Mutations in an antibody Fv modelled against a zinc-ribbon domain-containing protein

A surface built mostly from β-strands, with aromatic and aliphatic side chains interspersed among charges of both signs, requires a binder to cover nonpolar patches without leaving buried polar groups unpaired. Such was the site considered here, on a zinc-ribbon domain-containing protein from an Anaerolineales bacterium.

Target sequence: MYTVAMFIIFGTRTREKVTGERQFYCSKCGTKRDGKQKQIGKWFTLFFIPIFQYEKMGEFVECEVCHRAYKSFEGG

Starting Fv: VH: QVQLVESGPGLVQPSQSLSITCTVSGFSLKHRDLHWVRQSPGKGLEWLGVIFGFGLIEYNAAFISRLSITKDNSKSQVFFKMNSLQPNDTAVYYCDRLGLYPGLDDYWGQGTLVTVSA VL: DVLMTQSPLSLPVSLGDQASISCRSSQTDLYDDTFDYLEWYLQKPGQSPKLLIYKAKHLAYGVPDRFSGSGSGTDFTLKISRVEAEDLGVYYCFQNLESTYTFGGGTKLEIK

Predicted structure:
């Protein structure tokens, strides 16, 4: 999201960061799947460049196949 | 535990101003964006604006001429003011912390009904 | 401005039926497609809306597997494989794309 004011462009951007990867039991798929642990944050931007994170939105594990989110690699 | 509570006047006369206070607990306003949404029978949900954790504000363009959002991080309060109310502004007004992802719970207040006399 | 058009506005069903709800965005120039910023919310009678689906197709915590989301770009669909009584209410799509925050008009899922 970007708002233009005279000589300065500012906005926000959501960024995903993969903080872990491993196989886990995906309860929706009913079998072992690759999962990614993701950390989500919202960043203030200037001229479309992320400057600093001002909001930590959370962490979760996502199945690469069904995309169901879990709180941890222990699954559902 | 996260909680958001809207406090508003209930009934407003035509052309008057509406002021609603959202009091939050369980998280810090300097780290979270807070959104305002209203719901009316004729229009459903309408997004009105957001105050970002870093303090800047974005408004729905249809409301920007009559809407002001501010906050006080130390009191954990966000303030909503809308001028020149008309009967079609009758709605339930929510403050909410929209959760875009499962690791950040999506949390809405219970809403406050604002009725503008016909 | 972006419009989010939902169809149908009302969807009468019998329990156990499959249900399908569409959402279309009027925005044609997506700025960044690394995130499909489309969410689905369910508002049950007397309650605040609750997130069902984020990023168009990912189920939120605790959402039953009978729900699914699909689509990308401007056209999105929410499906319920077998409707249960707890699924009744109004479904809203919401686009949270850079510079836009827009709800759809809602789809009421109700018993025939």
């Amino acid at each position: 999201m970007y708002t233009v004011a005279m000589f300065i462009i500012f906005g926000t951007r959501t960024r995903e960061k993969v903080t872990g990867e491993r196989q886990f039991y995906c309860s929706k798929c009913g079998t072992k799947r690759d999962g990614k642990q993701k950390q989500i944050g919202k960043w203030f931007t200037l001229f479309f460049i992320p400057i600093f994170q001002y909001e930590k939105m959370g962490e979760f594990v996502e199945c690469e196949v069904c995309h169901r989110a879990y709180k941890s690699f222990e699954g559902g | 535990q996260v909680q958001l509570v809207e406090s508003g006047p209930g009934l407003v006369q035509p052309s008057q101003s509406l002021s609603i206070t959202c009091t939050v607990s369980g998280f810090s306003l300097k780290h979270r964006d807070l959104h305002w949404v209203r719901q009316s029978p004729g229009k459903g949900l309408e997004w009105l604006g957001v105050i970002f954790g870093f303090g800047l504000i974005e408004y729905n363009a249809a409301f920007i001429s009559r809407l002001s959002i501010t906050k006080d991080n130390s009191k954990s309060q966000v303030f909503f003011k809308m001028n020149s109310l008309q009967p079609n502004d009758t709605a339930v007004y929510y403050c909410d912390r929209l959760g875009l992802y499962p690791g950040l719970d999506d949390y809405w207040g219970q809403g406050t009904l604002v009725t503008v006399s016909a | 401005d972006v419009l989010m058009t939902q169809s149908p506005l009302s969807l009468p069903v019998s329990l156990g039926d499959q249900a399908s709800i569409s959402c279309r965005s009027s925005q044609t120039d997506l700025y960044d497609d690394t995130f499909d910023y489309l969410e689905w919310y369910l508002q049950k009678p007397g309650q605040s809306p609750k997130l069902l689906i984020y990023k168009a197709k990912h189920l939120a915590y605790g959402v039953p597997d009978r729900f699914s989301g699909s689509g990308s770009g401007t056209d999105f669909t929410l499906k319920i494989s077998r409707v249960e009584a707890e699924d009744l209410g109004v479904y809203y799509c919401f686009q949270n794309l850079e510079s836009t925050y827009t709800f759809g008009g809602g789809t009421k899922l109700e018993i025939k």

All structures, and every verdict on whether a mutation strengthened, weakened or maintained binding, came from computation rather than measurement. H: and L: mark the antibody's heavy and light chains, unprefixed residues belong to the target, and numbering is sequential along each chain. Each design was built on and compared with the reference, the best design up to that point.

(1) H:p.Leu100Val + H:p.Tyr101Phe + L:p.Tyr31Asp altered CDR-H3 and CDR-L1 of the starting Fv, which could not be placed reliably on the target. The design was expected to be a weaker binder and was set aside. Its placement was also uncertain, so no contacts could explain the result.

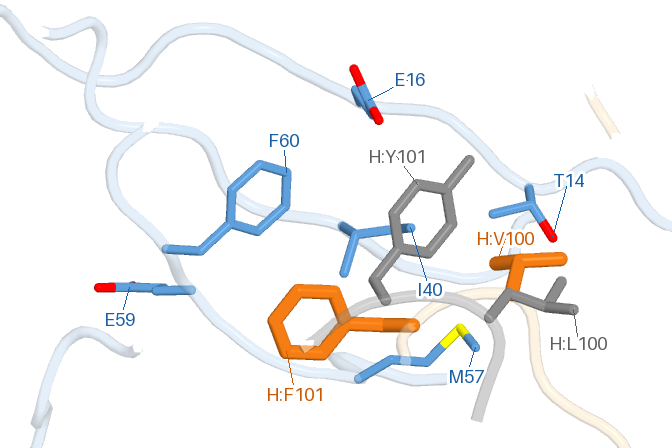
H:p.Tyr101Phe + H:p.Leu100Val near Ile40, Met57, Glu59 and Phe60, with old side chains gray, new ones orange and target residues blue. Dashes in these pictures mark polar contacts in a single prediction; the text counts only contacts that most of the models share.

(2) H:p.Arg32Lys + H:p.Gly99Glu + L:p.His58Asn changed CDR-H1, CDR-H3 and CDR-L2, again with the original contacts unknown. The combination was computed to be favorable and became the reference. A defined complex emerged, in which H:Lys32 formed a salt bridge with Glu55, L:Asn58 hydrogen-bonded to Glu62, and H:Glu99 lay against Met57. These pairings may have outweighed repulsion between H:Glu99 and nearby Glu55.

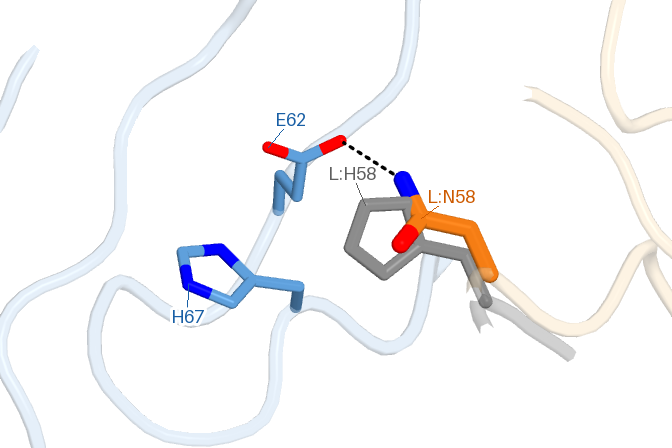
L:p.His58Asn beside Glu62 and His67.

(3) L:p.Asp32Ile + L:p.Tyr54Asn + L:p.Tyr61His replaced a CDR-L1 aspartate with no stable partner, a framework tyrosine resting on Ala69, and a CDR-L2 tyrosine covering Ala69, Tyr70 and Lys71. The mutations were predicted to diminish binding and were dropped. The Fv no longer had a reliable placement, possibly because aromatic packing around Ala69 had helped to position it.

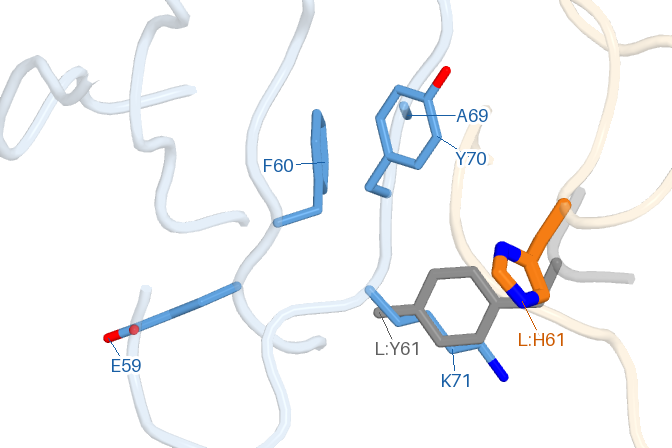
L:p.Tyr61His with Phe60, Ala69, Tyr70 and Lys71.

(4) H:p.His31Asn + H:p.Ile57Tyr + H:p.Gly103Leu spanned the heavy-chain CDRs. H:His31 had grazed Tyr54 and Glu55, H:Ile57 had grazed Phe10, and H:Gly103 had made no lasting contact. Expected to be a stronger binder, this design became the reference. H:Leu103 in CDR-H3 now packed against Phe60, Tyr70 and Lys71, while the other new residues stayed marginal. L:Tyr37 reached Thr14, although light-chain packing on Ala69 and Tyr70 receded. Nonpolar burial by the leucine was a plausible cause, but it was not tested alone.

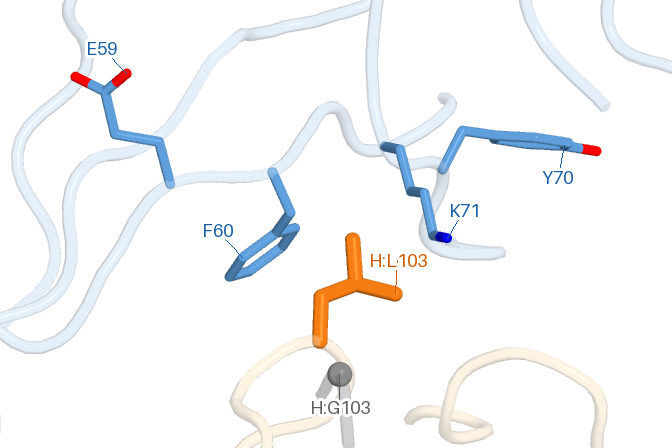
H:p.Gly103Leu with Glu59, Phe60, Tyr70 and Lys71.

(5) H:p.Asp33Ser + H:p.Glu58Arg + L:p.Phe35Tyr came next. In CDR-H1, H:Asp33 had paired with Lys42 and hydrogen-bonded to Tyr54 while sitting close to Glu55. H:Glu58 in CDR-H2 had rested on Phe10, and L:Phe35 in CDR-L1 had brushed Arg13 and Glu16. The set was predicted to boost binding and was carried forward. H:Ser33 hydrogen-bonded to Glu55, H:Arg58 kept the Phe10 packing and added a hydrogen bond to its backbone, and L:Tyr35 stayed peripheral. Exchanging repulsion at Glu55 for hydrogen bonding may have been worth more than the lost salt bridge.

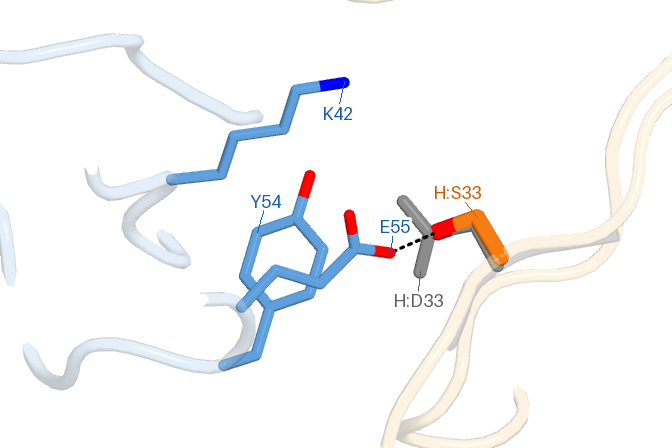
H:p.Asp33Ser beside Lys42, Tyr54 and Glu55.

(6) H:p.Phe54Tyr + H:p.Leu103Phe + L:p.Tyr61Lys involved the CDR-H2 ring lying among Phe10, Thr12, Phe44 and Tyr54, the leucine on Phe60, Tyr70 and Lys71, and the tyrosine beside Tyr70 and Lys71. The design was computed to be strongly unfavorable and was rejected. H:Tyr54 hydrogen-bonded to the Gly11 backbone but left Phe10 and Thr12, H:Phe103 added Ala69, and L:Lys61 disengaged. A hydroxyl may have suited the aromatic cluster poorly, though the loss of light-chain packing could also have been responsible.

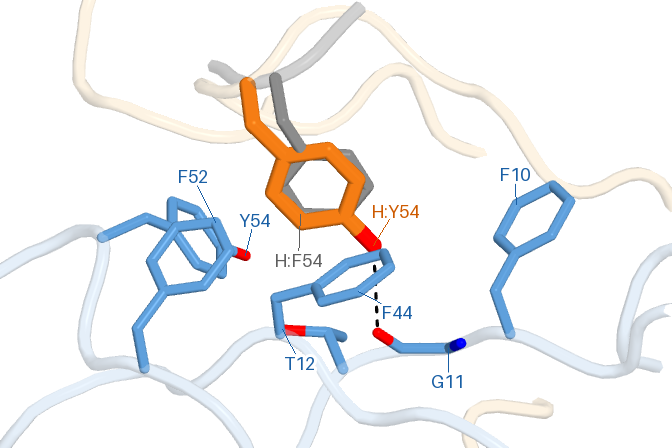
H:p.Phe54Tyr among Phe10, Gly11, Thr12, Phe44 and Tyr54.

(7) H:p.Pro102Val + L:p.Tyr35Asn + L:p.Ser99Lys replaced the CDR-H3 proline on Phe60 and Ala69, a tyrosine skimming Glu16, and a CDR-L3 serine hydrogen-bonded to Thr12. A weaker binder was expected, and the reference stood. H:Val102 retained only Phe60, L:Asn35 had no stable partner, and L:Lys99 lay on Phe48 instead of Thr12. H:Tyr101 also lost its hydrogen bond to the Glu59 backbone, suggesting that the rigid proline had helped to shape the loop.

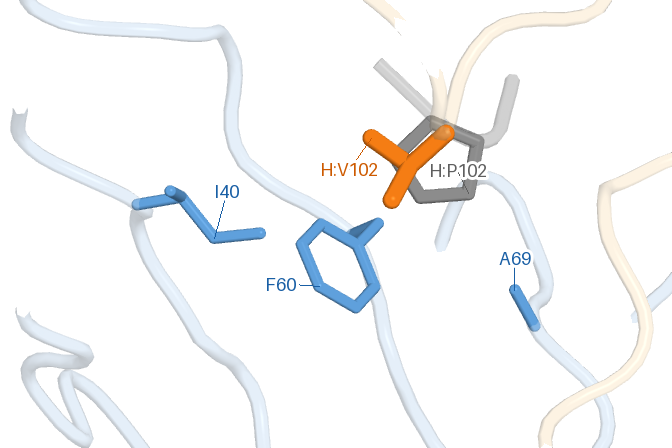
H:p.Pro102Val with Ile40, Phe60 and Ala69.

(8) H:p.Ser33Arg + H:p.Phe54Ile + L:p.Lys55Tyr changed the serine bonded to Glu55, the ring in the aromatic cluster, and a CDR-L2 lysine that paired with Glu16 near Lys38. These mutations were predicted to diminish binding greatly and were discarded. No dependable complex was obtained, so it could only be inferred that giving up hydrogen bonding, ring packing and a salt bridge together was too costly.

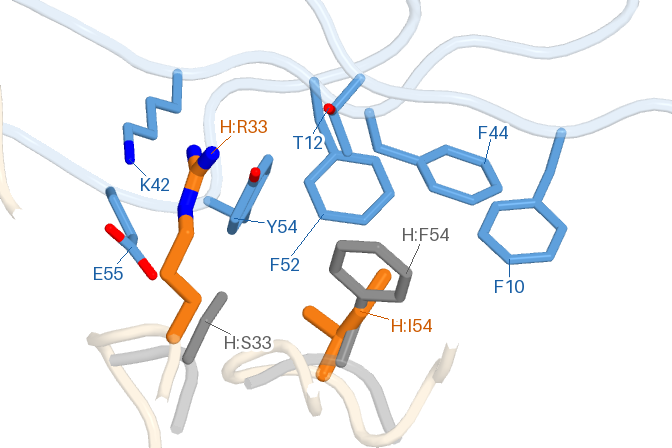
H:p.Phe54Ile + H:p.Ser33Arg laid onto the earlier design's pose, with Phe10, Lys42, Phe44, Tyr54 and Glu55.

(9) H:p.Pro102Met + L:p.Tyr35Met again exchanged the proline on Phe60 and Ala69 and the tyrosine at the edge of Glu16. The pair was computed to be unfavorable and was not kept. L:Met35 settled against Glu16, but H:Met102 made no persistent contact, H:Tyr101 lost Gly58 and Glu59, and H:Leu103 lost Tyr70. Losses on either side of the proline again pointed to a role in loop conformation.

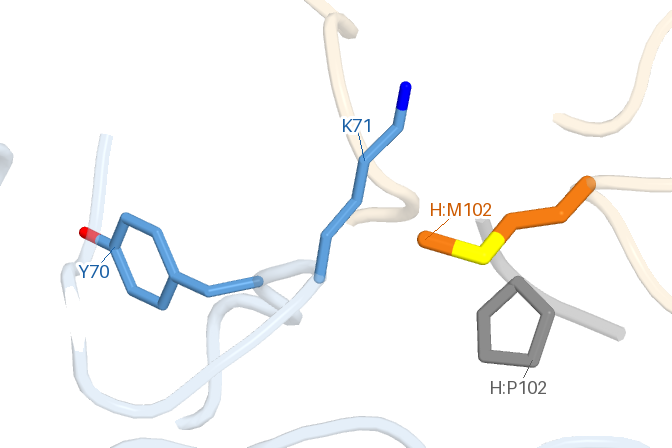
H:p.Pro102Met near Tyr70 and Lys71, with the old binder laid onto the new pose.

(10) H:p.Arg58Asn + L:p.Ala60Leu + L:p.Tyr101Leu replaced the arginine holding Phe10, a CDR-L2 alanine brushing Arg68 and Ala69, and a CDR-L3 tyrosine without a regular target partner. The design was expected to be a much weaker binder, leaving the reference unchanged. H:Asn58 touched Met1 instead of Phe10, L:Leu60 made a backbone hydrogen bond to Arg68, and L:Leu101 remained unengaged. H:Tyr101 and L:Ser99 lost their bonds to the Glu59 and Thr12 backbones, so a looser hold on the target's main chain may have been to blame.

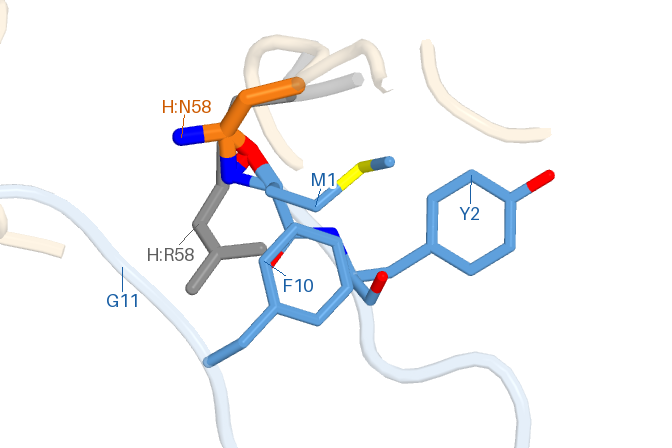
H:p.Arg58Asn with Met1, Tyr2, Phe10 and Gly11.

(11) H:p.Asp106Gln + L:p.Leu59Tyr altered a CDR-H3 aspartate with no lasting target contact and a CDR-L2 leucine that lay on Arg68 and bonded backbone to backbone with Ala69. The pair was predicted to boost binding and entered the reference. L:Tyr59 kept those interactions and extended the backbone pairing to His67, which may have secured the loop along this strand. H:Gln106 remained unengaged, although an indirect benefit from removing the charge could not be excluded.

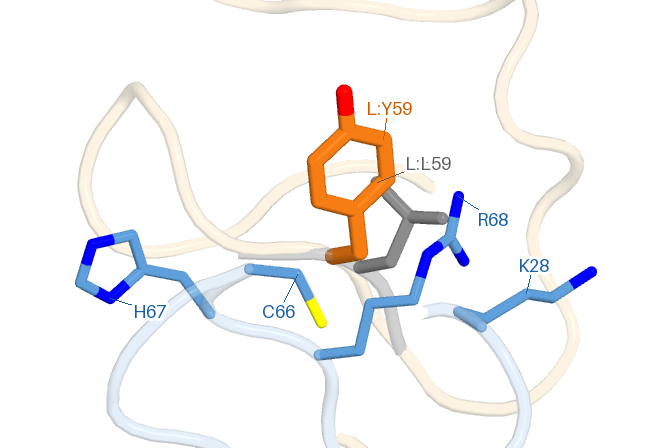
L:p.Leu59Tyr beside Lys28, Cys66, His67 and Arg68.

(12) H:p.Leu56Trp + L:p.Ala60Gly + L:p.Tyr61Trp replaced a CDR-H2 leucine on Phe10, the alanine near Arg68 and Ala69, and the tyrosine then touching Lys71. The result was computed to be markedly unfavorable and was dropped. H:Trp56 added Phe44, L:Trp61 added Tyr70, and L:Gly60 only grazed Arg68. However, H:Phe52 left Phe10, H:Leu100 left Ile40, and H:Tyr101 moved from Met57 to Thr14 and Ile40. The larger rings, or the more flexible glycine, perhaps disturbed the existing fit.

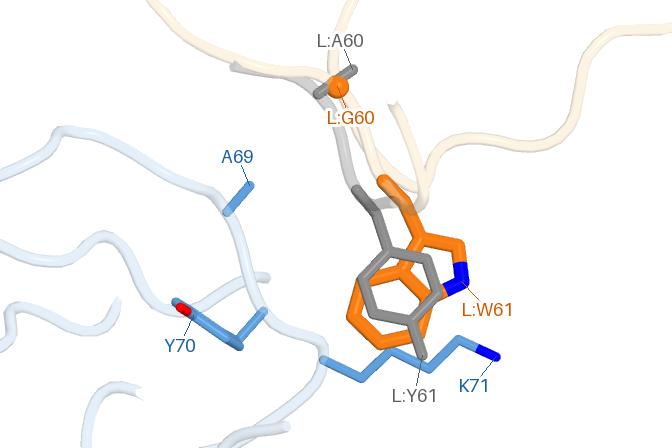
L:p.Tyr61Trp + L:p.Ala60Gly with Ala69, Tyr70 and Lys71.

(13) H:p.Tyr101Leu + L:p.Tyr31Arg + L:p.Ala60Ser followed. H:Tyr101 had covered Met57 and Gly58 and bonded to the Glu59 backbone, L:Tyr31 had rested on Arg13 and Phe48, and L:Ala60 had skimmed Arg68 and Ala69. The design was expected to be a weaker binder and was not retained. H:Leu101 turned to Ile40, L:Arg31 disengaged, and L:Ser60 stayed marginal. Leucine has neither a ring nor a hydroxyl, and a new salt bridge from L:Asp65 to Lys28 apparently did not compensate for the lost tyrosine contacts.

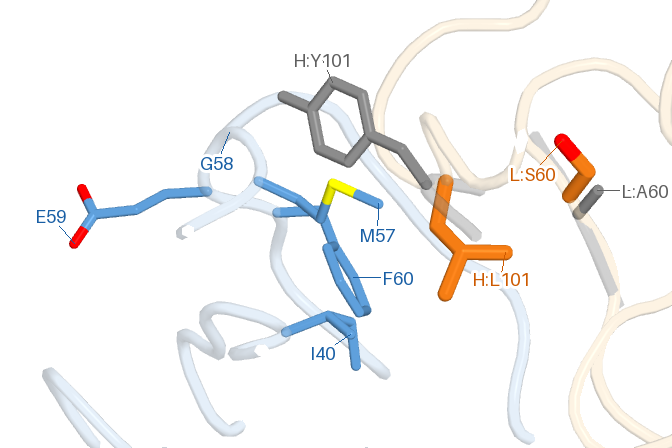
H:p.Tyr101Leu + L:p.Ala60Ser with Ile40, Met57, Gly58 and Glu59.

(14) H:p.Phe54Trp + L:p.Ala60Phe + L:p.Ser99Glu enlarged the ring in the aromatic cluster, the alanine near Arg68 and Ala69, and the serine bonded to Thr12. The set was predicted to diminish binding sharply and was rejected. H:Trp54 kept its aromatic partners but lost Thr12, L:Phe60 merely brushed Arg68, and L:Glu99 gained hydrogen bonds to Thr14 and a salt bridge with Lys42. H:Phe52 and H:Arg58 no longer packed against Phe10, suggesting that added bulk had displaced neighboring residues.

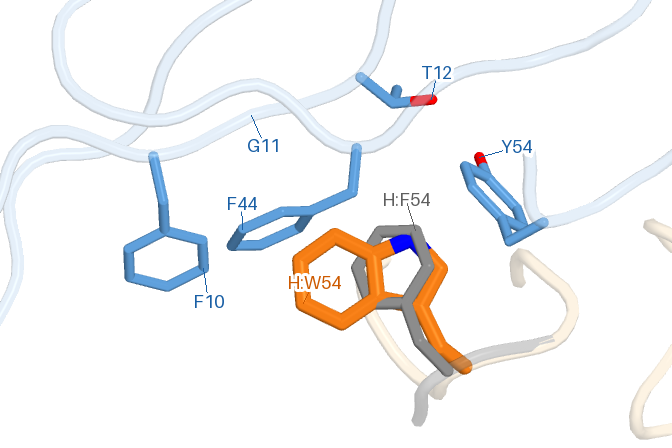
H:p.Phe54Trp among Phe10, Thr12, Phe44 and Tyr54.

(15) H:p.Pro102Ile + L:p.Asp29Gln + L:p.Tyr37Ser changed the proline on Phe60 and Ala69 and, in CDR-L1, an aspartate grazing Arg13 and a tyrosine that covered Thr14 and bonded to its backbone. A much weaker binder was expected, so the reference remained. H:Ile102 kept only Phe60, and neither new light-chain residue held the target. L:Tyr35 took over the Thr14 hydrogen bond, but this seemingly could not offset reduced packing by both loops.

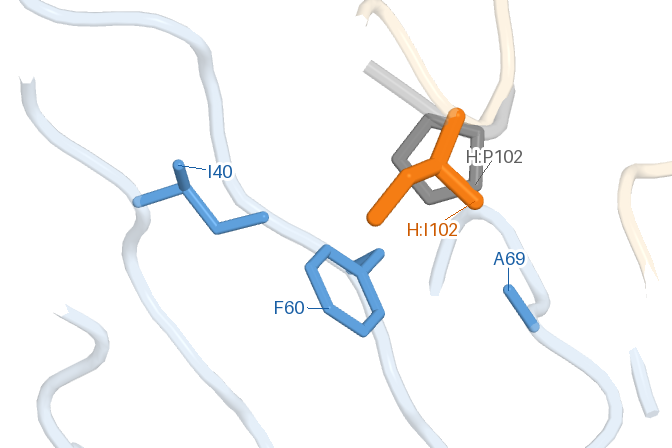
H:p.Pro102Ile with Ile40, Phe60 and Ala69.

(16) H:p.Leu29Ile + L:p.Asp29Leu + L:p.Ser99Thr replaced a CDR-H1 leucine without stable target contact, the aspartate near Arg13, and the serine bonded to Thr12. The combination was computed to be favorable and became the reference. Neither H:Ile29 nor L:Leu29 engaged the target, L:Thr99 only skimmed Gly11 and Thr12, and L:Tyr31 left Phe48. The contacts did not explain the gain.

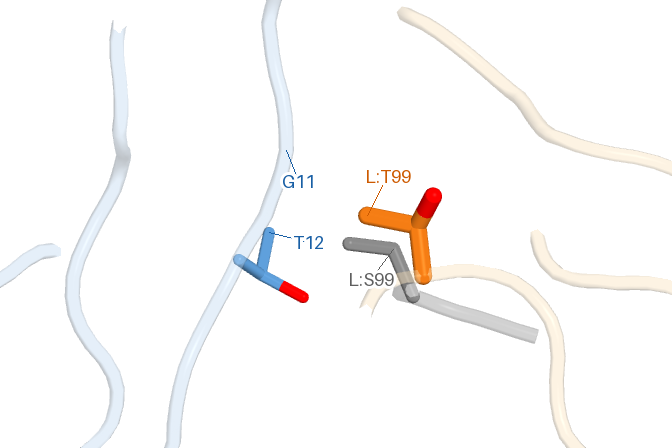
L:p.Ser99Thr beside Gly11 and Thr12.

(17) H:p.Phe54Leu + H:p.Leu100Met + L:p.Glu98Asp exchanged the ring then on Phe44 and Tyr54, the leucine on Ile40, and a CDR-L3 glutamate lightly touching Thr12, Arg13 and Phe48. The mutations were predicted to diminish binding substantially and were not adopted. H:Leu54 contacted Phe44, Phe52 and Tyr54, and L:Asp98 formed a salt bridge with Arg13, but H:Met100 only grazed Met57 and H:Arg58 lost its Phe10 packing. An aliphatic side chain may have been a poor substitute for the phenyl ring, and uncovering Ile40 may have added to the cost.

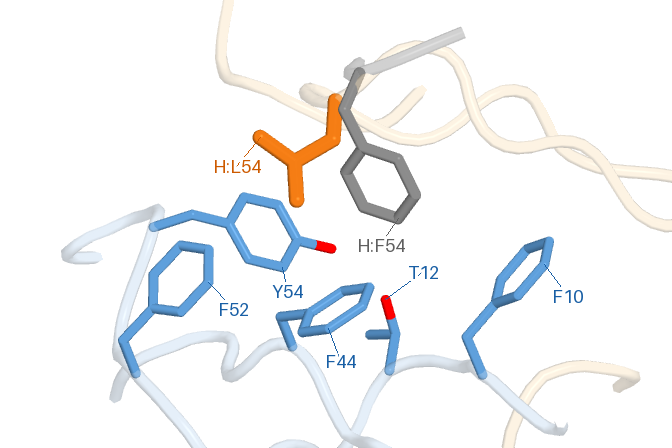
H:p.Phe54Leu among Phe10, Phe44, Phe52 and Tyr54.

The best design overall was design 16, which accumulated the mutations of designs 2, 4, 5, 11 and 16. Its interface was modelled with confidence, and it was expected to be a far stronger binder than the starting Fv.

Final Fv: VH: QVQLVESGPGLVQPSQSLSITCTVSGFSIKNKSLHWVRQSPGKGLEWLGVIFGFGLYRYNAAFISRLSITKDNSKSQVFFKMNSLQPNDTAVYYCDRLELYPLLDQYWGQGTLVTVSA VL: DVLMTQSPLSLPVSLGDQASISCRSSQTLLYDDTYDYLEWYLQKPGQSPKLLIYKAKNYAYGVPDRFSGSGSGTDFTLKISRVEAEDLGVYYCFQNLETTYTFGGGTKLEIK

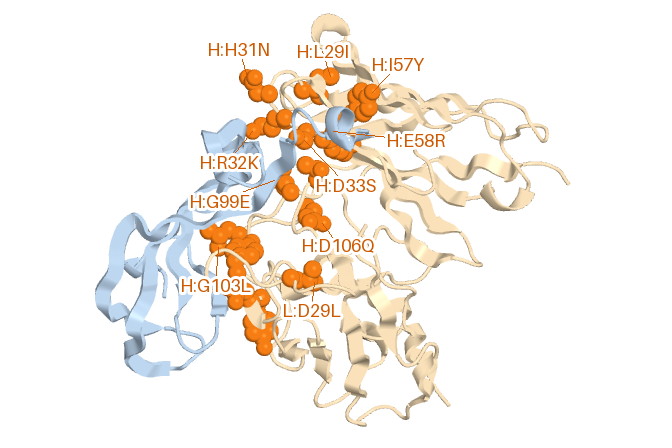
The whole final complex, with the target pale blue, the binder pale orange and side chains that differ from the start as orange spheres.

Because mutations were always combined, the preferences at individual positions remained inferences. The predictions favored close nonpolar packing on the cluster of Phe10, Phe44 and Tyr54, supplied by H:Phe52, H:Phe54 and H:Leu56, with H:Arg58 reaching the Phe10 backbone. In CDR-H3 they favored aliphatic H:Leu100 on Ile40, the ring and hydroxyl of H:Tyr101 along Met57 to Glu59, rigid H:Pro102 on Phe60 and Ala69, and H:Leu103 over Phe60 and Tyr70.

Around these patches, the predictions favored complementary polar groups. Glu55 was met by H:Lys32, H:Ser33 and H:Arg97, Glu16 by L:Lys55, Glu62 by L:Asn58, and Lys28 and Arg68 by framework L:Asp65. L:Tyr37 and L:Tyr59 hydrogen-bonded to the target backbone at Thr14 and His67, respectively, and the better designs had a small hydroxyl-bearing residue, L:Ser99 or L:Thr99, near Thr12.

The predictions disfavored every design that replaced H:Phe54, H:Leu100, H:Tyr101, H:Pro102, L:Tyr31, L:Ala60 or L:Tyr61, although the light-chain members of this group were not among the final contacts. They also argued against adding bulk or a new salt bridge at the expense of established packing and backbone hydrogen bonds.